# Designing a minibinder against HypA

The target is hydrogenase maturation factor HypA from a Poribacteria bacterium. Its binding site combines a strand near the C-terminus, the neighbouring N-terminal helix, and loops carrying hydrophobic side chains.

Target sequence: MHELSVAQEIARTVLRIASEKGAKGITRIEVEVGKLTFLGIDQLRFWLEACLEGTIGAGSKLVFREIDPVVRCRTCGYEGGIKEVEVDPALHLMLPSLECPTCGSTDVEIVSGRDCLIRRVELSI

Starting 79-residue binder: GKTVTYDVFKDLGEEGDKIIDLIQEVKEVLKDPKDEEKIKKVIDKVKDLIKEAAKSGDPNLVRLFQKILKVLEKIEEKN

A model of the two together, with the target as the first chain:
């Protein structure tokens, strides 16, 4: 399970941190979600709430922030965002171009927006 | 009790690698829609990815891959 597996790892990590700090509870968890993970935020929230049920993390405020992709072009040196392309209007299918918006090169490095990260945890001590 | 904020920078893996690879292959098909051998290979790959996503219970990926499959099948039918 993509969202479930990620939610389990988030829960394990934040609960371990809370235990190491002697916390009485977890009040807030902030997660950065790269758009190129294609993780569903609603599904991720559902699973993370389920994983925290019955723990000191139950009832924690869950904050998810979507992170736009950033690329670095190896051809022309552009660094920044990329465009989305409408592949099929009837299906509402939008895909990232994965091309340099300046020179059109496909030789780009994805600098951010492809990962899911635990950004911040607020603990009740 | 007091509330303490603790910064955590934990990378939960590169979940997007497979999706990025597929998007590039789809773009190659869109640029050369007459390459029937390439289209068939990408279609087979997408069908496998749907199976994996469904087994993993990942409905957002299943929906994405199903849309991609429909686009690819439309292109295949036009040949």
């Amino acid at each position: 399970m993509h969202e479930l597996s990620v939610a389990q790892e988030i829960a394990r990590t934040v609960l371990r941190i809370a235990s190491e700090k002697g916390a009485k509870g977890i009040t807030r968890i902030e997660v950065e979600v790269g758009k190129l993970t294609f993780l569903g935020i609603d599904q991720l929230r559902f699973w993370l709430e389920a994983c925290l049920e019955g723990t000191i993390g139950a009832g924690s405020k869950l904050v998810f922030r979507e992170i736009d992709p950033v690329v670095r072009c190896r051809t022309c040196g552009y660094e920044g965002g990329i465009k989305e392309v409408e592949v099929d209007p009837a299906l509402h299918l939008m895909l990232p171009s994965l091309e340099c918006p300046t020179c059109g090169s496909t030789d780009v490095e994805i600098v951010s927006g492809r990962d899911c990260l635990i950004r911040r945890v607020e603990l009740s001590i | 009790g007091k509330t303490v904020t603790y910064d955590v920078f934990k990378d939960l893996g590169e979940e997007g690698d497979k999706i990025i690879d597929l998007i590039q292959e789809v773009k190659e098909v869109l640029k050369d829609p007459k390459d029937e051998e390439k289209i068939k290979k990408v279609i087979d790959k997408v069908k496998d990815l749907i199976k994996e996503a469904a087994k993993s219970g990942d409905p957002n990926l299943v929906r994405l891959f199903q849309k991609i499959l429909k686009v690819l099948e439309k292109i295949e039918e036009k040949n």

The binder's N-terminal segment pairs with the backbone of target residues Cys116 to Ile125, while its first and third helices cover target Phe38 and the stretch from Val87 to Glu99. None of these binders has been made or assayed, so all structures and binding effects are predictions. Each trial makes one or more replacements in the incumbent, the best binder so far.

## The paired strand and adjoining contacts

Under Thr3→Ala, predicted binding to the target is essentially unaffected. The threonine, in the binder's first strand, only grazes target Thr27, Glu122 and Leu123, and alanine still grazes the last two. There appears to be little here to lose, and the starting design remains the incumbent.

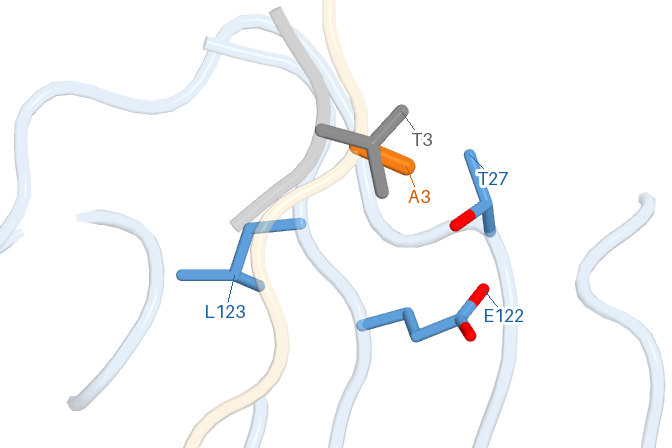
Thr3→Ala is shown near target Thr27, Glu122 and Leu123, with the old side chain gray, the new one orange and target residues blue. Only one of the repeated predictions is pictured each time, with dashes for its possible hydrogen bonds; the description keeps to bonds found in a majority of the models.

Glu14→Gln is computed to be a probably neutral change. In the loop before the binder's first helix, glutamate forms a salt bridge with target Arg114 but also lies near the negative charge of target Asp115. Glutamine makes no lasting contact, so losing an attraction and a repulsion together may balance out. The replacement is not kept.

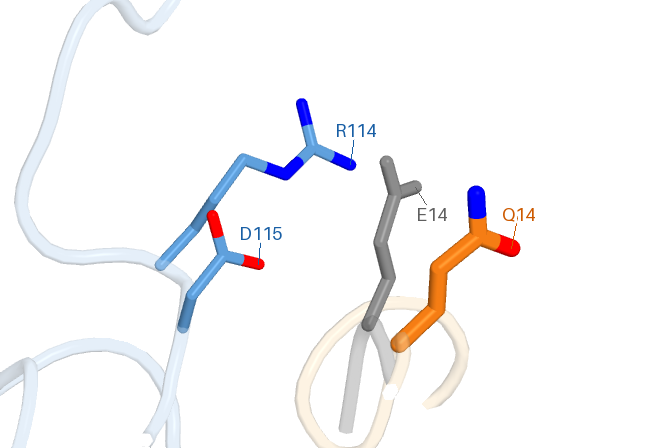
Glu14→Gln is shown beside target Arg114 and Asp115.

Once Lys2→Ile, Leu12→Ser, Glu14→Ser and Ile68→Gly are made together, the predicted interaction is undermined, and the set is discarded. In the incumbent, loop residue Leu12 nestles among target Glu9, Ile10, Cys116 and Ile118, and Ile68 in the third helix meets target Leu93. Removing these hydrophobic side chains is a plausible cost, but the variant cannot be placed reliably on the target and no single replacement can be blamed.

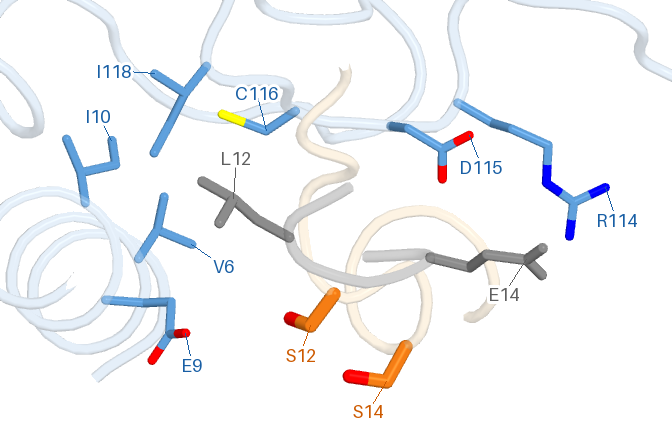
Leu12→Ser and Glu14→Ser are laid onto the earlier pose, near target Glu9, Ile10, Arg114, Asp115, Cys116 and Ile118.

The Val4→Ala variant shows about the same predicted binding and is not retained. This strand position keeps its backbone hydrogen bond to target Leu123 but stops packing against target Ile125, which suggests that the side-chain contact contributes little.

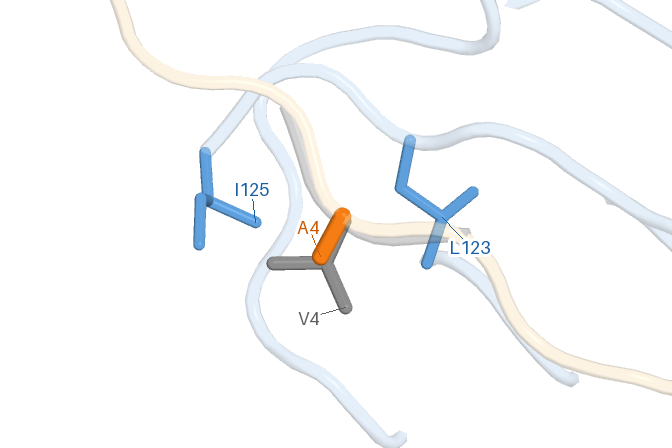
Val4→Ala is shown with target Leu123 and Ile125.

Under Gly1→Ala, modelled binding is largely unaffected. Either residue at the binder's N-terminal tip merely brushes target Ile125, so the added methyl group seems to find nothing to grip. Glycine stays.

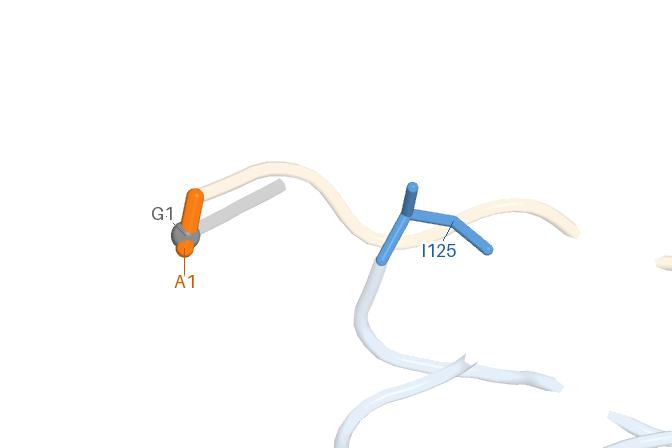
Gly1→Ala is shown next to target Ile125.

Glu14→His is predicted to give a probably better binder and becomes the incumbent. Histidine gives up the salt bridge with target Arg114 but rests against that residue, and a hydrogen bond to target Asp115 replaces the charge repulsion. Since glutamine removes the same charge without benefit, the gain may come from the new contacts that histidine makes.

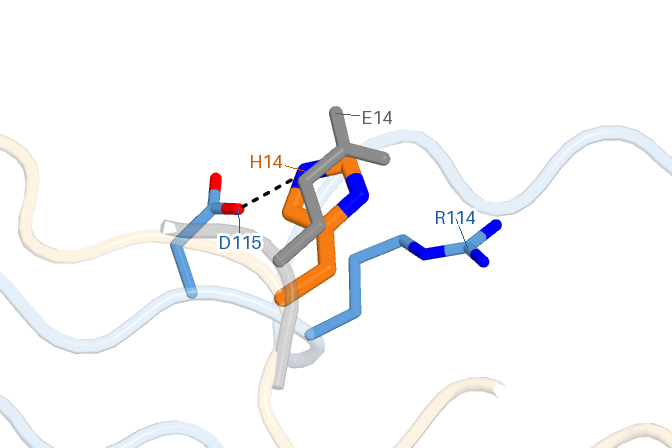
Glu14→His is shown with target Arg114 and Asp115.

Once Tyr6→Val is made, the computed interaction weakens, so tyrosine stays. From the first strand, it lies against target Lys21 and Leu123, whereas valine touches target Ile17 instead. The backbone bond to target Val121 survives, pointing to the loss of the broad aromatic surface as the likely cause.

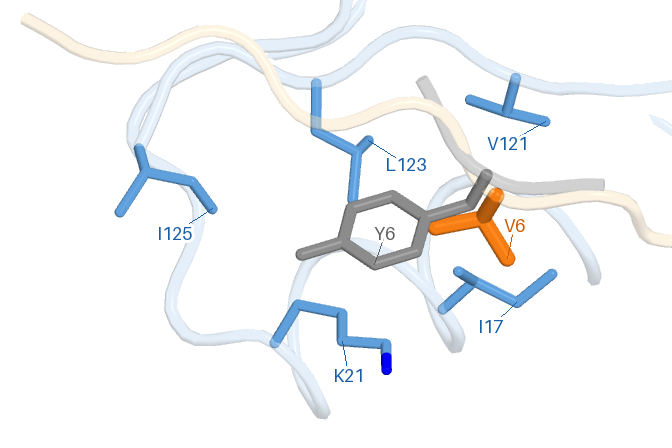
Tyr6→Val is shown among target Ile17, Lys21, Val121, Leu123 and Ile125.

## The helical face and the second strand

The Leu64→Tyr variant shows little change in predicted binding and is set aside. Leucine in the third helix scarcely reaches target Leu93 and Leu95, while tyrosine packs against target Phe38 and Leu93 and hydrogen-bonds to the backbone of Met94. Contacts elsewhere both appear and disappear, and they do not explain why the closer fit brings no gain.

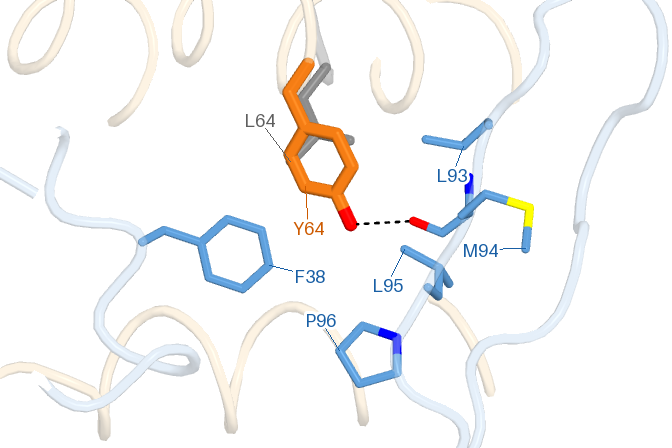
Leu64→Tyr is shown with target Phe38, Leu93, Met94, Leu95 and Pro96.

Under Lys10→Ile, predicted binding is worse, and lysine is retained. This second-strand position keeps its backbone bond to target Ile118 but exchanges a salt bridge with target Glu9 and packing against Ile118 for contact with target Thr13. A long, positive side chain may suit this spot better, although the salt bridge also vanishes in the first two trials without penalty.

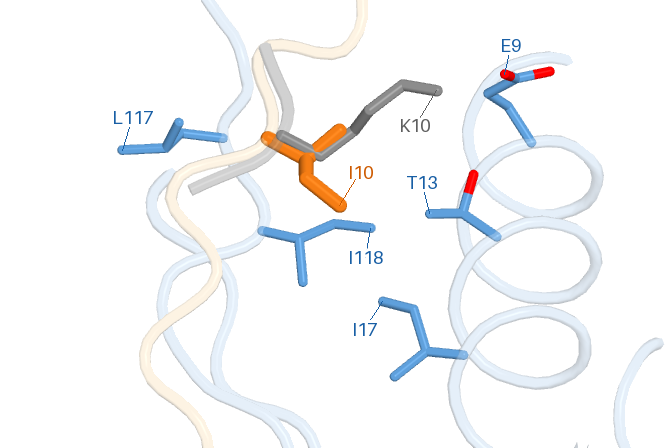
Lys10→Ile is shown near target Glu9, Thr13, Ile17, Leu117 and Ile118.

The combination of Lys10→Arg, Ile19→Trp, Leu30→Ile and Lys67→Asn is computed to give a probably far worse binder and is dropped. In the incumbent's helices, Ile19 meets target Phe38, Leu30 meets target Val87, and Lys67 contacts target Leu91 and Leu93. Tryptophan might crowd its site and asparagine might fall short, but with four replacements and no dependable model of the complex, the cause is unresolved.

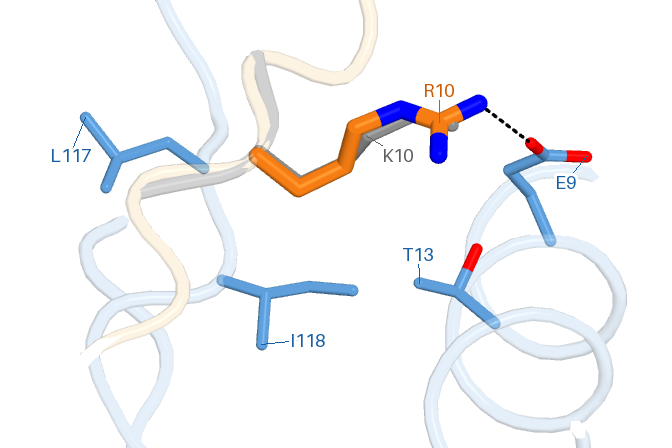
Lys10→Arg is shown near target Glu9, Thr13, Leu117 and Ile118.

Once Phe9→Asn, Gly13→Ala, Ile20→Leu and Leu64→Tyr are made, the predicted interaction is strengthened, and all four enter the incumbent. Binder Asn9 preserves the second strand's backbone pairing and hydrogen-bonds to target Arg119, against which phenylalanine had packed. Loop residue Ala13 has no persistent target contact. In the first helix, Leu20 keeps target Leu36 and trades target Ile110 and Arg114 for Phe38, while Tyr64 again reaches target Leu93 and the Met94 backbone. Better polar and hydrophobic matching may both contribute, but no one replacement can be credited, and Leu64→Tyr alone is neutral.

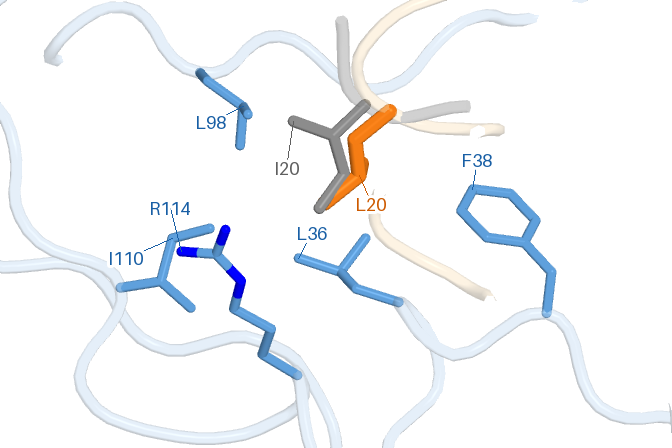
Ile20→Leu is shown among target Leu36, Phe38, Leu98, Ile110 and Arg114.

## The flanking loops and the strand's side chains

The Lys2→Thr variant shows practically unchanged computed binding and is not adopted. Both residues in this terminal loop form a backbone hydrogen bond with target Ile125, a contact that needs no particular side chain.

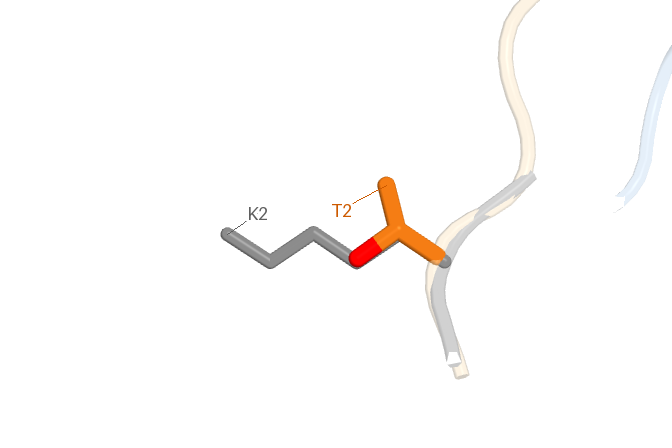
Lys2→Thr is shown with no target residue near enough to be drawn.

Under Asp58→His, predicted binding is worse, and the incumbent stands. In the loop before the third helix, aspartate touches target Gln43 and sits near the like charge of target Glu3. Histidine removes that repulsion, packs against target His2 and Phe38, and bonds to the backbone of target Thr37. However, binder Leu20 and Ile23 both lose target Phe38, suggesting that the ring competes with the first helix for it.

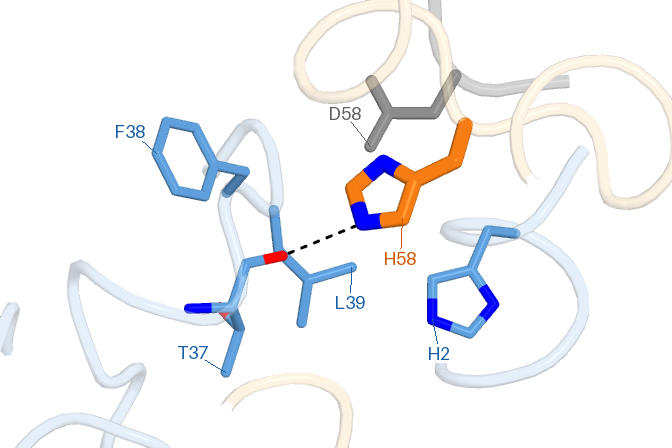
Asp58→His is shown near target His2, Thr37, Phe38 and Leu39, with the old binder laid onto the new pose.

Val4→Glu is modelled as a probably neutral change and is not kept. Glutamate maintains both the backbone bond to target Leu123 and the packing against target Ile125. Together with the alanine result, this implies that the position serves mainly through its backbone.

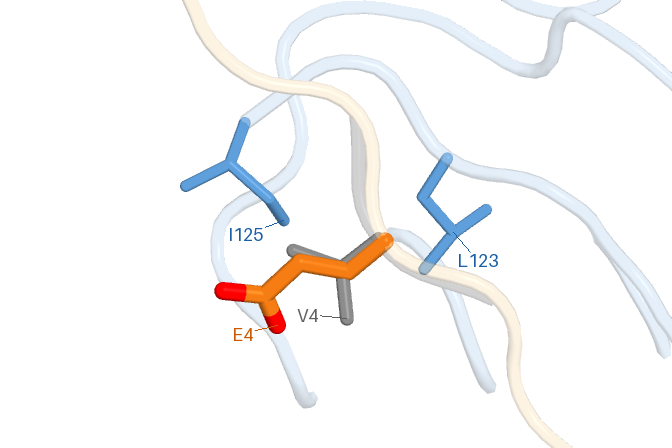
Val4→Glu is shown beside target Leu123 and Ile125.

Once Val4→Ile, Asp7→Glu, Lys10→Glu and Glu15→Lys are made, the predicted interaction is undermined, and none is carried forward. Binder Ile4 keeps valine's contacts, Glu7 keeps the salt bridge to target Arg120, and loop residue Lys15 gains contacts with target Ser5 and Val6. Binder Glu10, however, loses the backbone bond to target Ile118. Repulsion from target Glu9 may loosen the strand, although this trial does not isolate that effect.

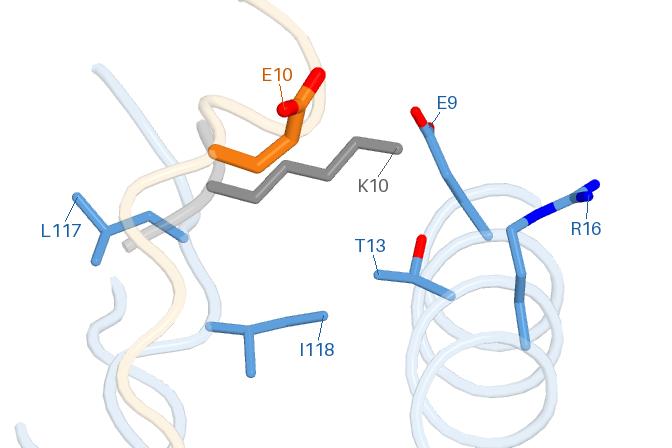
Lys10→Glu is shown with target Glu9, Thr13, Arg16, Leu117 and Ile118.

The His14→Lys variant shows similar predicted binding, so histidine remains. Lysine lies against target Arg114 and Asp115 and replaces histidine's hydrogen bond to Asp115 with a salt bridge. Either way of engaging this target loop appears to serve about equally well.

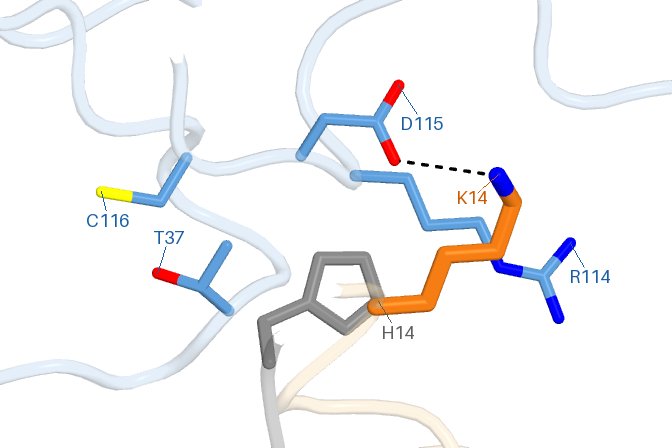
His14→Lys is shown with target Thr37, Arg114, Asp115 and Cys116.

Under Lys2→Ser, expected binding is essentially unaffected, and lysine stays. As with threonine, the backbone bond to target Ile125 persists, consistent with a side chain that plays little part in the interface.

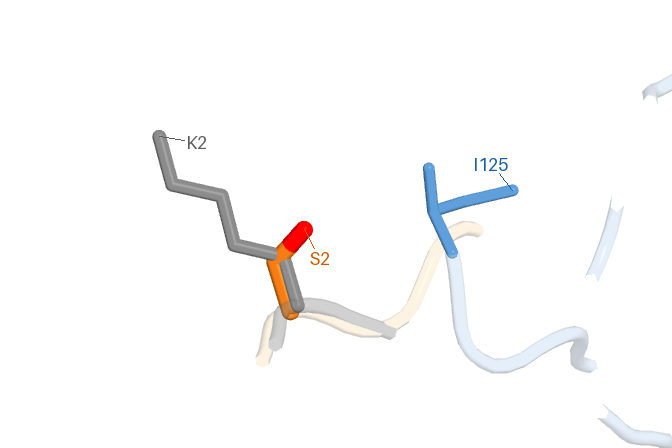
Lys2→Ser is shown next to target Ile125.

Asp58→Ala is predicted to give a probably better binder and is adopted. Alanine only skims target Met1 and Glu3, the repulsion from Glu3 disappears, and binder Pro59 takes over the contact with target Gln43. Given the histidine result, the likely benefit is removing the negative charge without adding bulk.

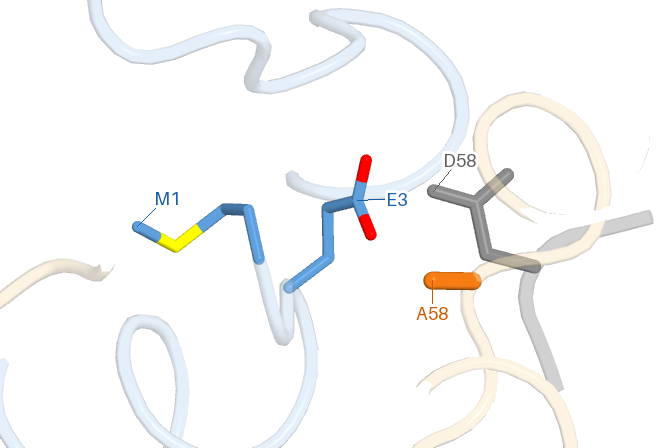
Asp58→Ala is shown near target Met1 and Glu3, with the old binder laid onto the new pose.

## The whole interface

The best design carries Phe9→Asn, Gly13→Ala, Glu14→His, Ile20→Leu, Asp58→Ala and Leu64→Tyr. Its predicted binding is far better than that of the starting binder, and its interface is modelled with confidence.

Final binder sequence: GKTVTYDVNKDLAHEGDKILDLIQEVKEVLKDPKDEEKIKKVIDKVKDLIKEAAKSGAPNLVRYFQKILKVLEKIEEKN

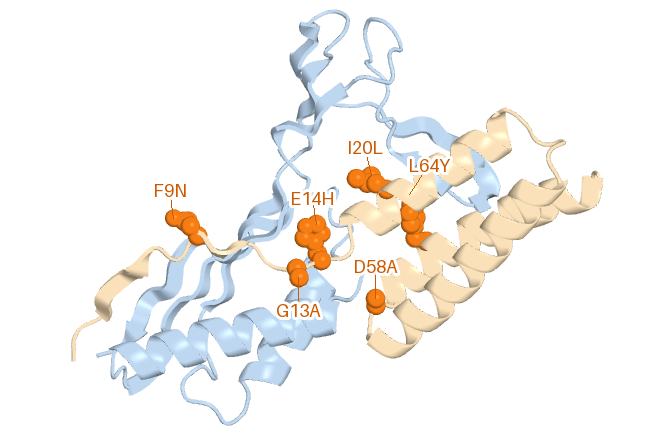
The final complex is shown with the target pale blue, the binder pale orange and the side chains that differ from the start as orange spheres.

The predictions favor a binder that pairs its backbone along target Cys116 to Ile125. Binder positions 1 to 4 tolerate each single replacement tried, while the side chains further along appear more demanding. Position 6 prefers aromatic tyrosine to valine, and position 10 prefers lysine to isoleucine near target Glu9. In the final model, binder Asp7 and Asn9 supply polar partners for target Arg120 and Arg119, and hydrophobic Val8 and Leu12 of the binder pack against the target's strand and first helix.

On the helical face, the favored design covers target Phe38 and the Val87 to Leu98 stretch with binder Ile19, Leu20, Ile23, Leu30, Tyr64, Ile68 and Val71, although their individual contributions are not established. Combinations that strip or substantially reshape hydrophobic contacts fare poorly in the predictions.

The clearest computed preferences lie in the binder's loops. Position 14 favors a residue that engages target Arg114 or Asp115, such as histidine or lysine, and position 58 favors a small, uncharged one. The predictions argue against an acidic residue at either position, and against a bulky ring at position 58 that may draw target Phe38 away from the binder's first helix.